# Side-chain swaps in a minibinder against an Aerococcaceae iron chaperone

The site on this Aerococcaceae iron chaperone posed a problem of mixed chemistry. Tryptophans and tyrosines lay among charged side chains and loops with exposed backbone, so a binder had to cover aromatic rings without stranding the polar groups beside them. All structures and binding outcomes here were computed, and none was measured.

Target sequence: MQAYIQELQNPIQAQQLQQIYDLIQTEFPKLEYAVKWNQPMFLDHGTYIIGFSVSKHYVNVAPEIATMEHFAAEIQARQYATTKNYLKLGATDTVDLDLIRRMIAFNIEEKKDYQKFWR

Starting binder, 92 residues: MDLDEALRKLLEALEEYKGNDQAAQIAEIAKNYIRRVRRRIRRGGSSSLSIEQLKDLEELLEPIAEHIKDPDIKEQAAAVLEYVRDAIREQQ

Predicted structure:
């Protein structure tokens, strides 16, 4: 993950991802890092927990649609741009690390007995 | 048909996908990765793909049939999977 962040050309996007990576390293050290299909992601016992991509204007946070739906009211309260699958962090957005922590924890618990890579 | 043409058809089918479900994330990942693989093929031919890259394609495409119900996407994914699986077997 650190190598992925260091190769990013947008320093704001690099900082946003650095905050999330530091959270994961500190609070979820058992998550397995992988780069699959050119995207960084974190896994638990081989299942997808959360992944990331970047576009010109956004860092995309992808915790699966079920998690987006579970936290929809809080996501809307922060006024983040979204799709059904992505929380999108723009250049002026503050990264809500507490929300991201709770998304990760929610997915770990929901998928603790799960055997497939995707829900 | 060769791998690049099979990938092109799959990419076209994925670009038509309008679903607003978990499969939409899988489709977005697939579109971006297929564009990257096609660029490599255009530079060095389909033989430029390593066995690791072929296995990455297989791992990407298998859940498409499971999670995306679109018949055209399923058909085009199956065509690419057939090529990829044959190519993996030939290298083993």
């Amino acid at each position: 993950m650190q190598a992925y962040i260091q190769e990013l050309q947008n320093p704001i996007q690099a900082q946003q991802l650095q905050q999330i990576y530091d959270l994961i390293q500190t609070e979820f050290p058992k998550l397995e890092y992988a780069v699959k299909w050119n995207q960084p992601m974190f896994l638990d016992h081989g299942t997808y927990i959360i992944g990331f991509s970047v576009s010109k204007h956004y860092v995309n946070v992808a915790p699966e649609i079920a998690t987006m739906e579970h936290f929809a009211a809080e996501i809307q309260a922060r006024q983040y741009a979204t799709t059904k699958n992505y929380l999108k962090l723009g250049a002026t957005d503050t990264v809500d690390l507490d929300l991201i922590r709770r998304m990760i924890a929610f997915n770990i618990e929901e998928k603790k007995d799960y055997q497939k890579f995707w829900r | 048909m060769d791998l690049d043409e099979a990938l092109r058809k799959l990419l076209e089918a994925l670009e038509e996908y309008k679903g607003n479900d978990q499969a939409a994330q899988i489709a977005e990942i697939a579109k971006n990765y297929i564009r990257r693989v096609r660029r490599r093929i255009r530079r060095g031919g389909s033989s430029s793909l390593s066995i690791e890259q072929l296995k990455d394609l297989e791992e990407l495409l298998e859940p498409i049939a499971e999670h995306i119900k679109d018949p055209d996407i399923k058909e085009q994914a199956a065509a690419v999977l057939e090529y990829v699986r044959d190519a993996i077997r030939e290298q083993q």

The binder met the target mainly through helices 2 and 3 and the loop preceding helix 2. Each variant was built on the baseline, the best design up to that point, and compared with it.

## E28→I + E59→P

Binder E28, in helix 2, only grazed target Y86, while E59, in helix 3, formed a salt bridge with target K36. The double swap appeared, in prediction, to bind far less strongly than the baseline and was dropped. No reliable pose emerged. Proline cannot form the salt bridge and tends to disrupt helices, a plausible cause, although neither swap was tested alone.

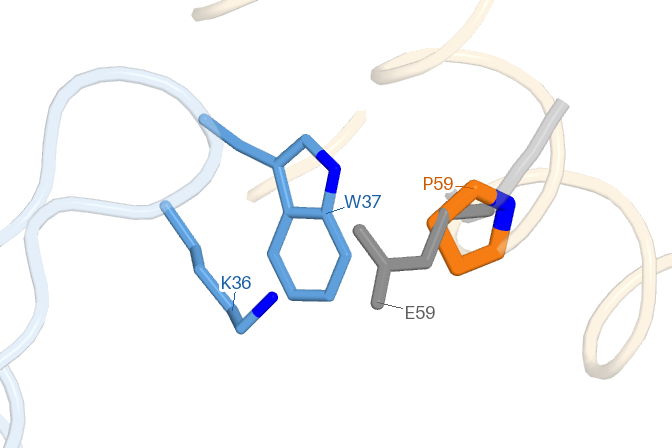
E59→P near target K36 and W37, with the variant laid onto the earlier pose; close-ups show the old side chain in gray, the new one in orange and target residues in blue. In every panel, a dashed line is a polar contact in that particular model; the discussion ignores those that don't recur across predictions.

## N20→T + Q22→R

In the binder's loop, N20 rested against target K84. Q22, in helix 2, lay against target E64 and I65 and hydrogen-bonded to the I65 backbone. Relative to the baseline, the pair lowered predicted affinity and was discarded. T20 still met K84, but R22 turned to target R119, contacting it and bonding to its backbone. Binder D21 also lost its backbone hydrogen bond to target N85. These lost bonds may explain the decline, which could not be assigned to either swap.

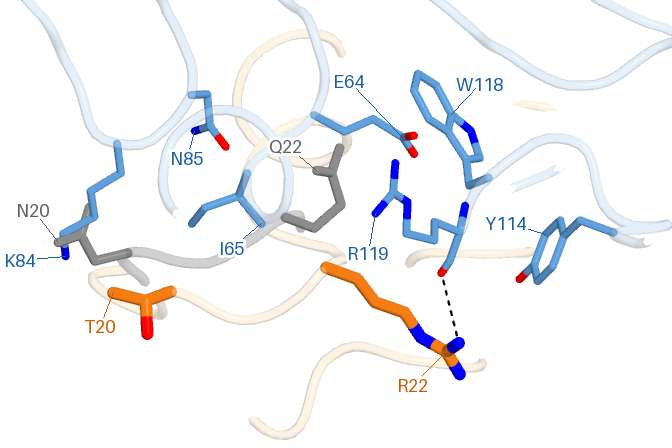
N20→T + Q22→R with target E64, I65, K84, N85 and R119.

## L60→Q

Binder L60, in helix 3, packed against target W37. I read the prediction for L60→Q as a large loss for binding, and leucine stayed. The variant could not be placed on the target with confidence. Glutamine is similar in size but ends in a polar amide, so the indole ring probably needed a nonpolar neighbor here.

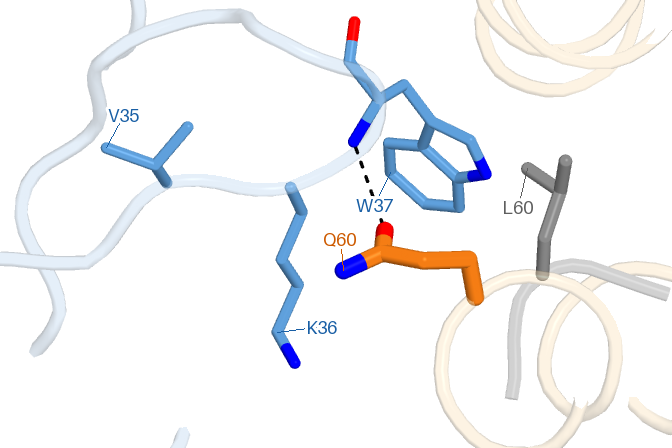
L60→Q beside target V35, K36 and W37.

## R36→T

Binder R36, in helix 2, leaned on target N38. Modelled binding after R36→T was stronger, and the variant became the baseline. T36 hydrogen-bonded to N38, and binder Y33 gained contact with the same residue. A short hydroxyl-bearing side chain may have suited the asparagine better than a long, flexible cation, while leaving room for the tyrosine.

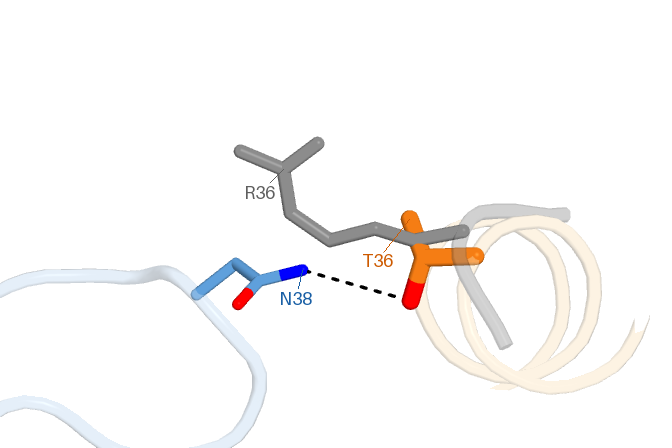
R36→T beside target N38.

## Q22→M + L60→E

Binder Q22 contacted target E64 and I65 and bonded to the I65 backbone, while L60 covered target W37. Predicted affinity for this pair was severely compromised, and it was set aside. No dependable pose was found. Methionine could not replace the amide's hydrogen bond, and glutamate put a charge where leucine had met the ring. The latter echoed L60→Q, but either swap could have contributed.

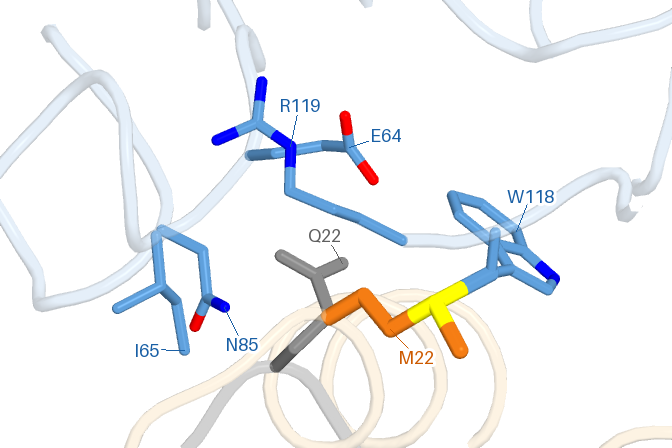
Q22→M near target E64, I65 and W118.

## D56→H

Binder D56, in helix 3, hydrogen-bonded through its backbone to target W37. The D56→H variant was predicted to bind less strongly than the baseline and was not kept. The backbone bond survived, but binder E59 lost a contact it had been making with W37. The rigid imidazole may have disturbed the fit around the tryptophan while adding no interaction of its own.

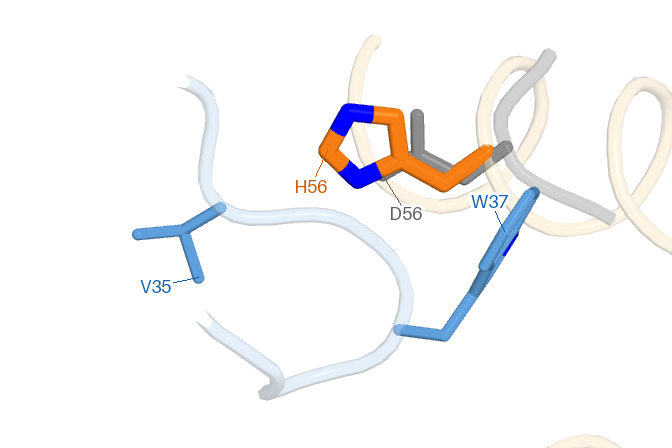
D56→H beside target V35 and W37.

## D21→Q

Binder D21, in the loop before helix 2, made a backbone hydrogen bond to target N85. Against the baseline, D21→Q sharply lowered computed affinity and was discarded. Q21 instead touched target I65 and hydrogen-bonded to target E69, while binder N20 left target K84 and binder Q22 stopped packing against I65. The longer side chain seemed to have gained its new partners by pulling the loop out of position.

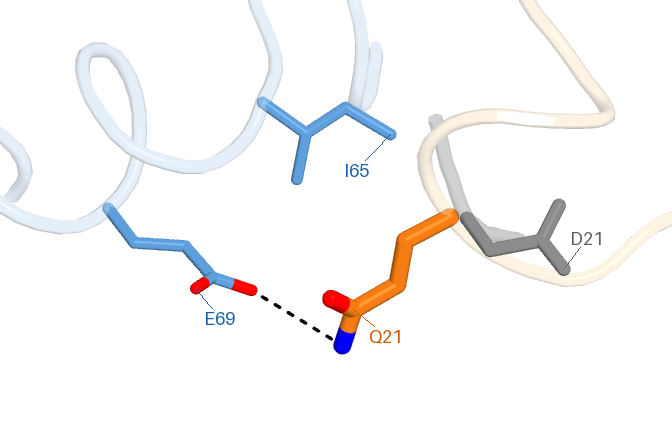
D21→Q with target I65 and E69.

## H67→R

In this baseline, binder H67 of helix 3 only brushed target W118 and R119. In my reading, H67→R was a predicted gain for binding, and it was carried forward. R67 lay against W118 and hydrogen-bonded to the backbone of both residues. Arginine's reach and hydrogen-bond donors probably suited the exposed oxygens at the end of the target chain. The gain came despite the loss of binder E66's salt bridge to target K116 and of binder Q22's packing against target I65.

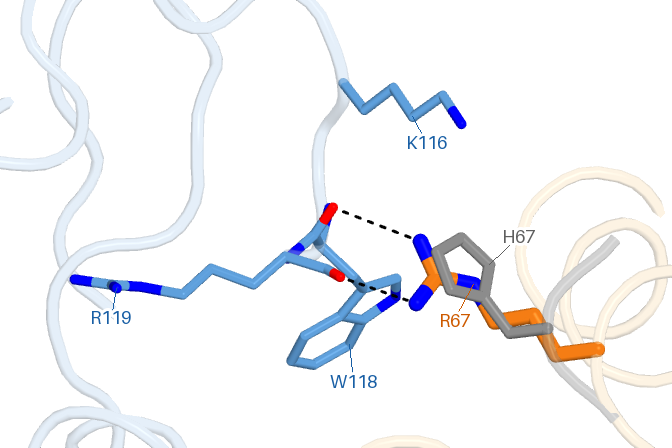
H67→R with target K116, W118 and R119.

## Q22→Y

Binder Q22 still touched target E64 and hydrogen-bonded to the backbone of target I65. Binding after Q22→Y was computed to be much weaker, so glutamine remained. Y22 packed against target I65 and R119 without the backbone bond, and binder Q25 lost contact with target W118. The ring's bulk apparently did not make up for the amide, consistent with the poorer variants that carried arginine or methionine here.

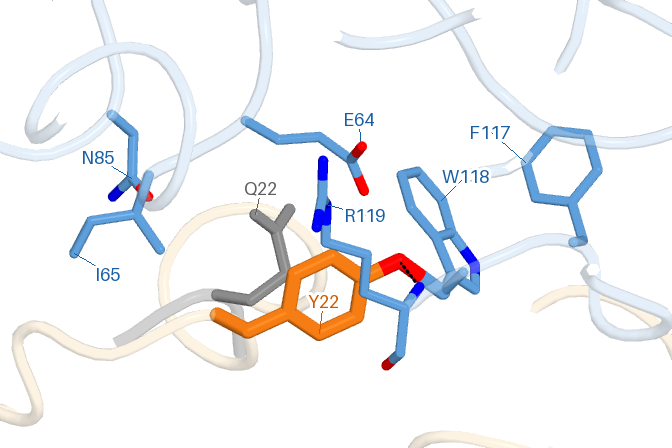
Q22→Y with target E64, I65, W118 and R119.

## D56→Q

Binder D56 met target W37 through a backbone hydrogen bond. Expected affinity after D56→Q was essentially unaltered, and the baseline stood. Q56 kept that bond, added a side-chain bond to the W37 backbone and packed against the residue. The contacts did not explain why these additions brought no clear benefit.

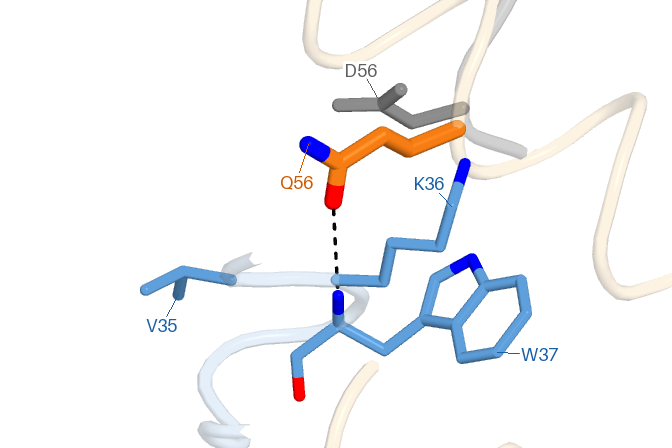
D56→Q beside target V35, K36 and W37.

## A24→S + D56→Q

Binder A24, in helix 2, made only marginal contact with target N85, and D56 had its backbone bond to target W37. This variant appeared to bind more strongly in the model, and both swaps entered the baseline.

Q56 made the same contacts as in the previous variant. S24 hydrogen-bonded to N85 and packed against target K84, which now also formed hydrogen bonds with the backbone of binder K18 and G19 and with binder N20. In exchange, N20's packing against K84, binder Q25's contact with target Y86 and binder T36's bond to target N38 were lost. Because D56→Q alone had been neutral, the comparison pointed to serine, at least alongside Q56. Its small hydroxyl probably helped seat the binder's loop against K84.

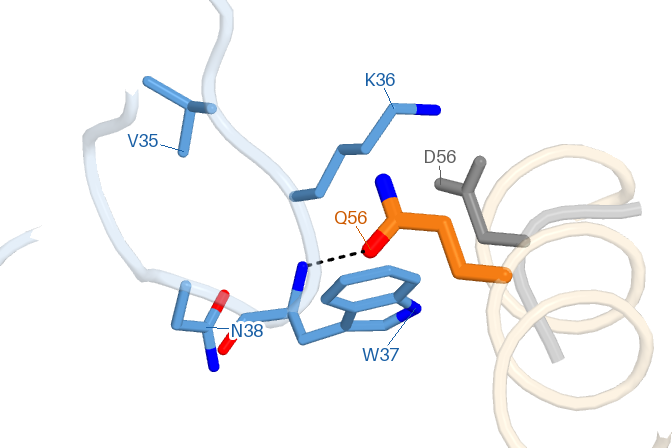
D56→Q with target V35, K36, W37 and N38.

## Q25→E + E28→N

In binder helix 2, Q25 hydrogen-bonded to target Y48 and lay against target N85 and W118, while E28 skimmed N85 and target Y86. The pair lowered predicted affinity far below the baseline and was dropped. E25 kept N85 but left Y48 and W118, bonding to the backbone of target I65, and N28 remained peripheral. The binder loop's hydrogen bonds to target K84 disappeared, leaving N20 merely resting on it. A charge beside the aromatic residues may have been costly, but the swaps were not separated.

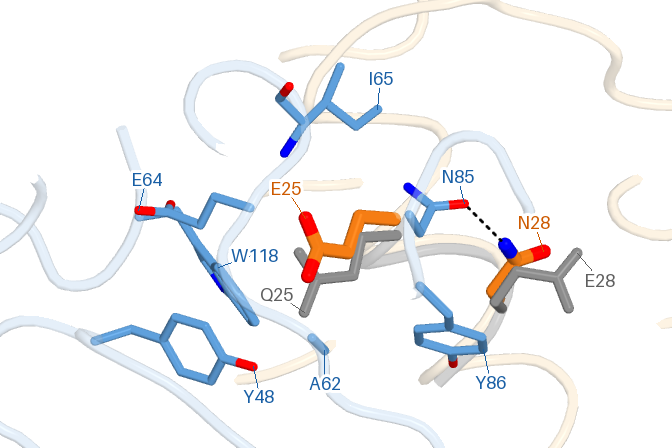
Q25→E + E28→N with target Y48, I65, N85, Y86 and W118.

## A79→I

Binder A79, in helix 4, had no persistent contact with the target. I took A79→I to be a non-event for predicted binding, and it was not retained. Isoleucine made no lasting contact either, so its extra nonpolar surface presumably had nothing on the target to cover.

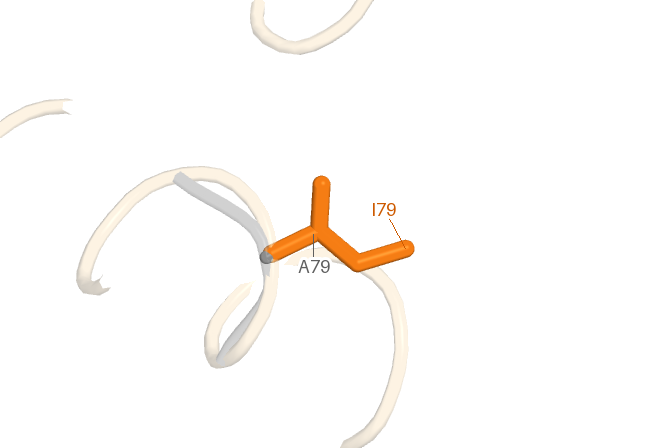
A79→I, with no target residue near enough to be drawn.

## V84→A

Binder V84, also in helix 4, lacked any stable target contact. Modelled binding after V84→A was about the same, and valine stayed. Alanine likewise remained off the interface, and the smaller side chain apparently left the binding face intact.

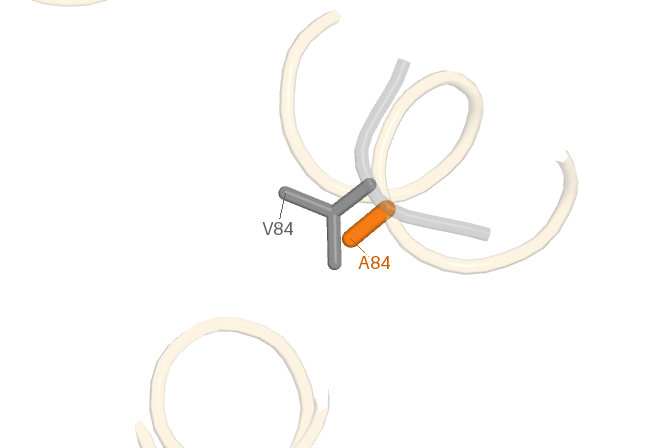
V84→A, with no target residue near enough to be drawn.

## N20→Y

Binder N20, in the loop, now hydrogen-bonded to target K84. Predicted affinity for N20→Y was compromised, and the swap was discarded. Y20 lost K84 and only glanced off target W118 and R119. The large ring probably could not present a hydrogen-bond acceptor where the compact amide had.

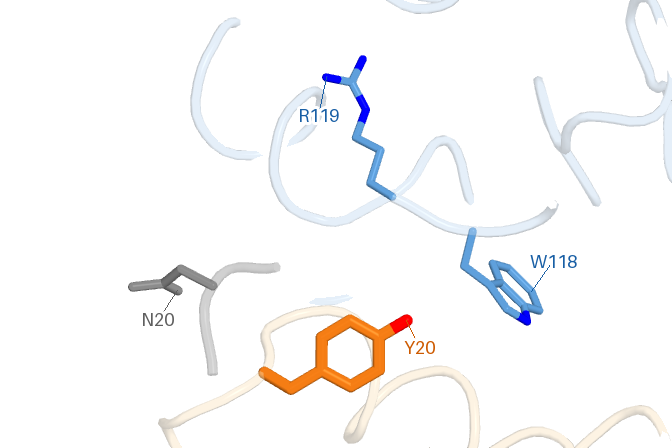
N20→Y near target W118 and R119, with the old binder laid onto the new pose.

## R67→A

Binder R67 hydrogen-bonded to the backbone of target R119. The R67→A variant was predicted to bind far less strongly than the baseline, so arginine was kept. A67 made no steady contact, and binder K18 and N20 also lost their bonds to target K84. Together with the histidine comparison, this suggested that a long donor here steadied the binder well beyond its own contact.

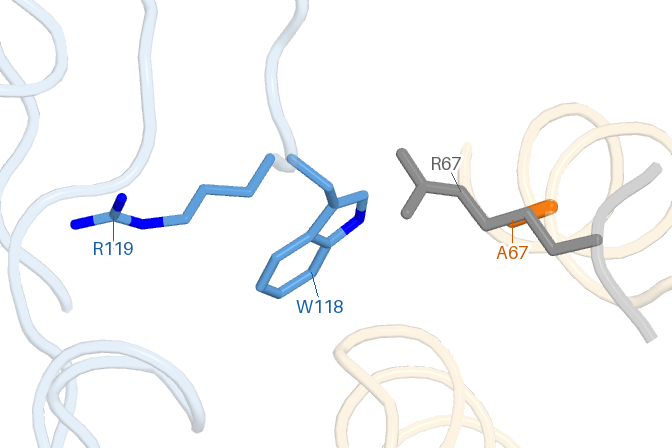
R67→A beside target W118 and R119.

## G19→Y + S24→H

Binder G19 bonded through its backbone to target K84, and S24 touched K84 and hydrogen-bonded to target N85. Compared with the baseline, the pair greatly lowered computed affinity and was not adopted. Y19 had no lasting target contact, and H24 scarcely reached N85. Binder K18 and N20 lost their bonds to K84, and binder Q22 lost a contact with target W118. New packing of N20 against K84 and a bond from binder R67 to the W118 backbone did not compensate. Either ring may have crowded a region previously occupied by very small residues.

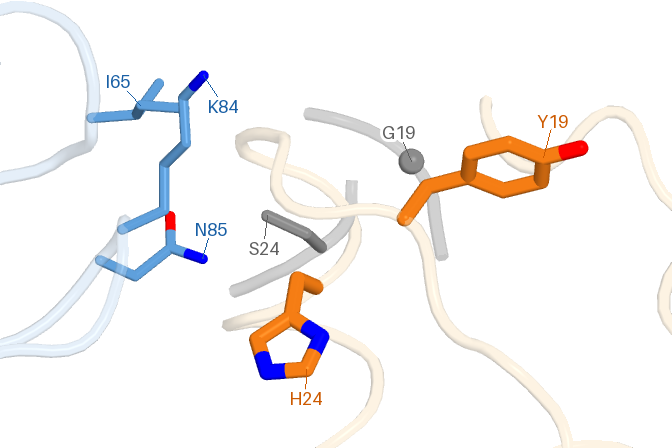
G19→Y + S24→H with target I65, K84 and N85.

## The best design

The best design carried A24→S + R36→T + D56→Q + H67→R. It was predicted to bind far better than the starting binder, with a confidently modelled interface.

Final sequence: MDLDEALRKLLEALEEYKGNDQASQIAEIAKNYIRTVRRRIRRGGSSSLSIEQLKQLEELLEPIAERIKDPDIKEQAAAVLEYVRDAIREQQ

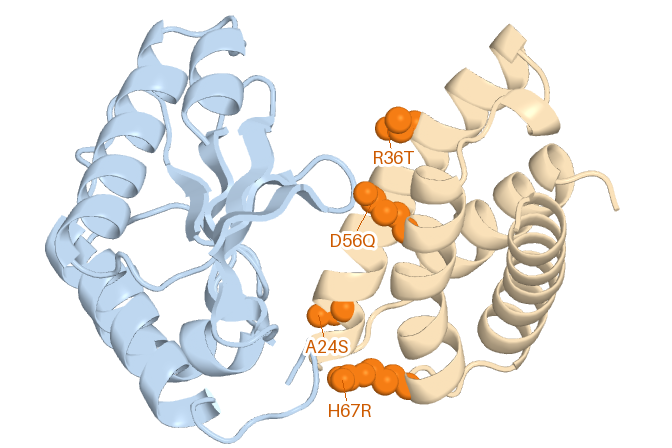
The whole final complex, with the target in pale blue, the binder in pale orange and the side chains that differ from the start as orange spheres.

## What the predictions favored at this site

The predictions favored nonpolar cover for the target's tryptophans. Binder I29, Y33 and L60 lay against target W37, and binder I26, I29 and P63 against target W118. Of these positions only 60 was varied, and both variants with a polar residue there fared much worse. Binder E59 added a salt bridge to target K36.

Around that core, they favored polar side chains of suitable length. On the binder, these were glutamine at 22 for the target I65 backbone, glutamine at 25 for target Y48, and arginine at 67 for the target R119 backbone. Target K84 and N85 were best served by binder G19, N20 and S24, with aspartate kept at 21. Threonine was preferred to arginine at binder position 36, although its hydrogen bond did not persist, and position 56 accepted aspartate or glutamine.

The predictions argued against rings at binder positions 20, 22 and 56, a longer side chain at 21, and truncation at 67. On the evidence of paired swaps only, they also cautioned against bulk at 19 and 24, a charge at 25 and proline at 59. The swaps in helix 4 made no clear difference, and new contacts offered little when they displaced established hydrogen bonds.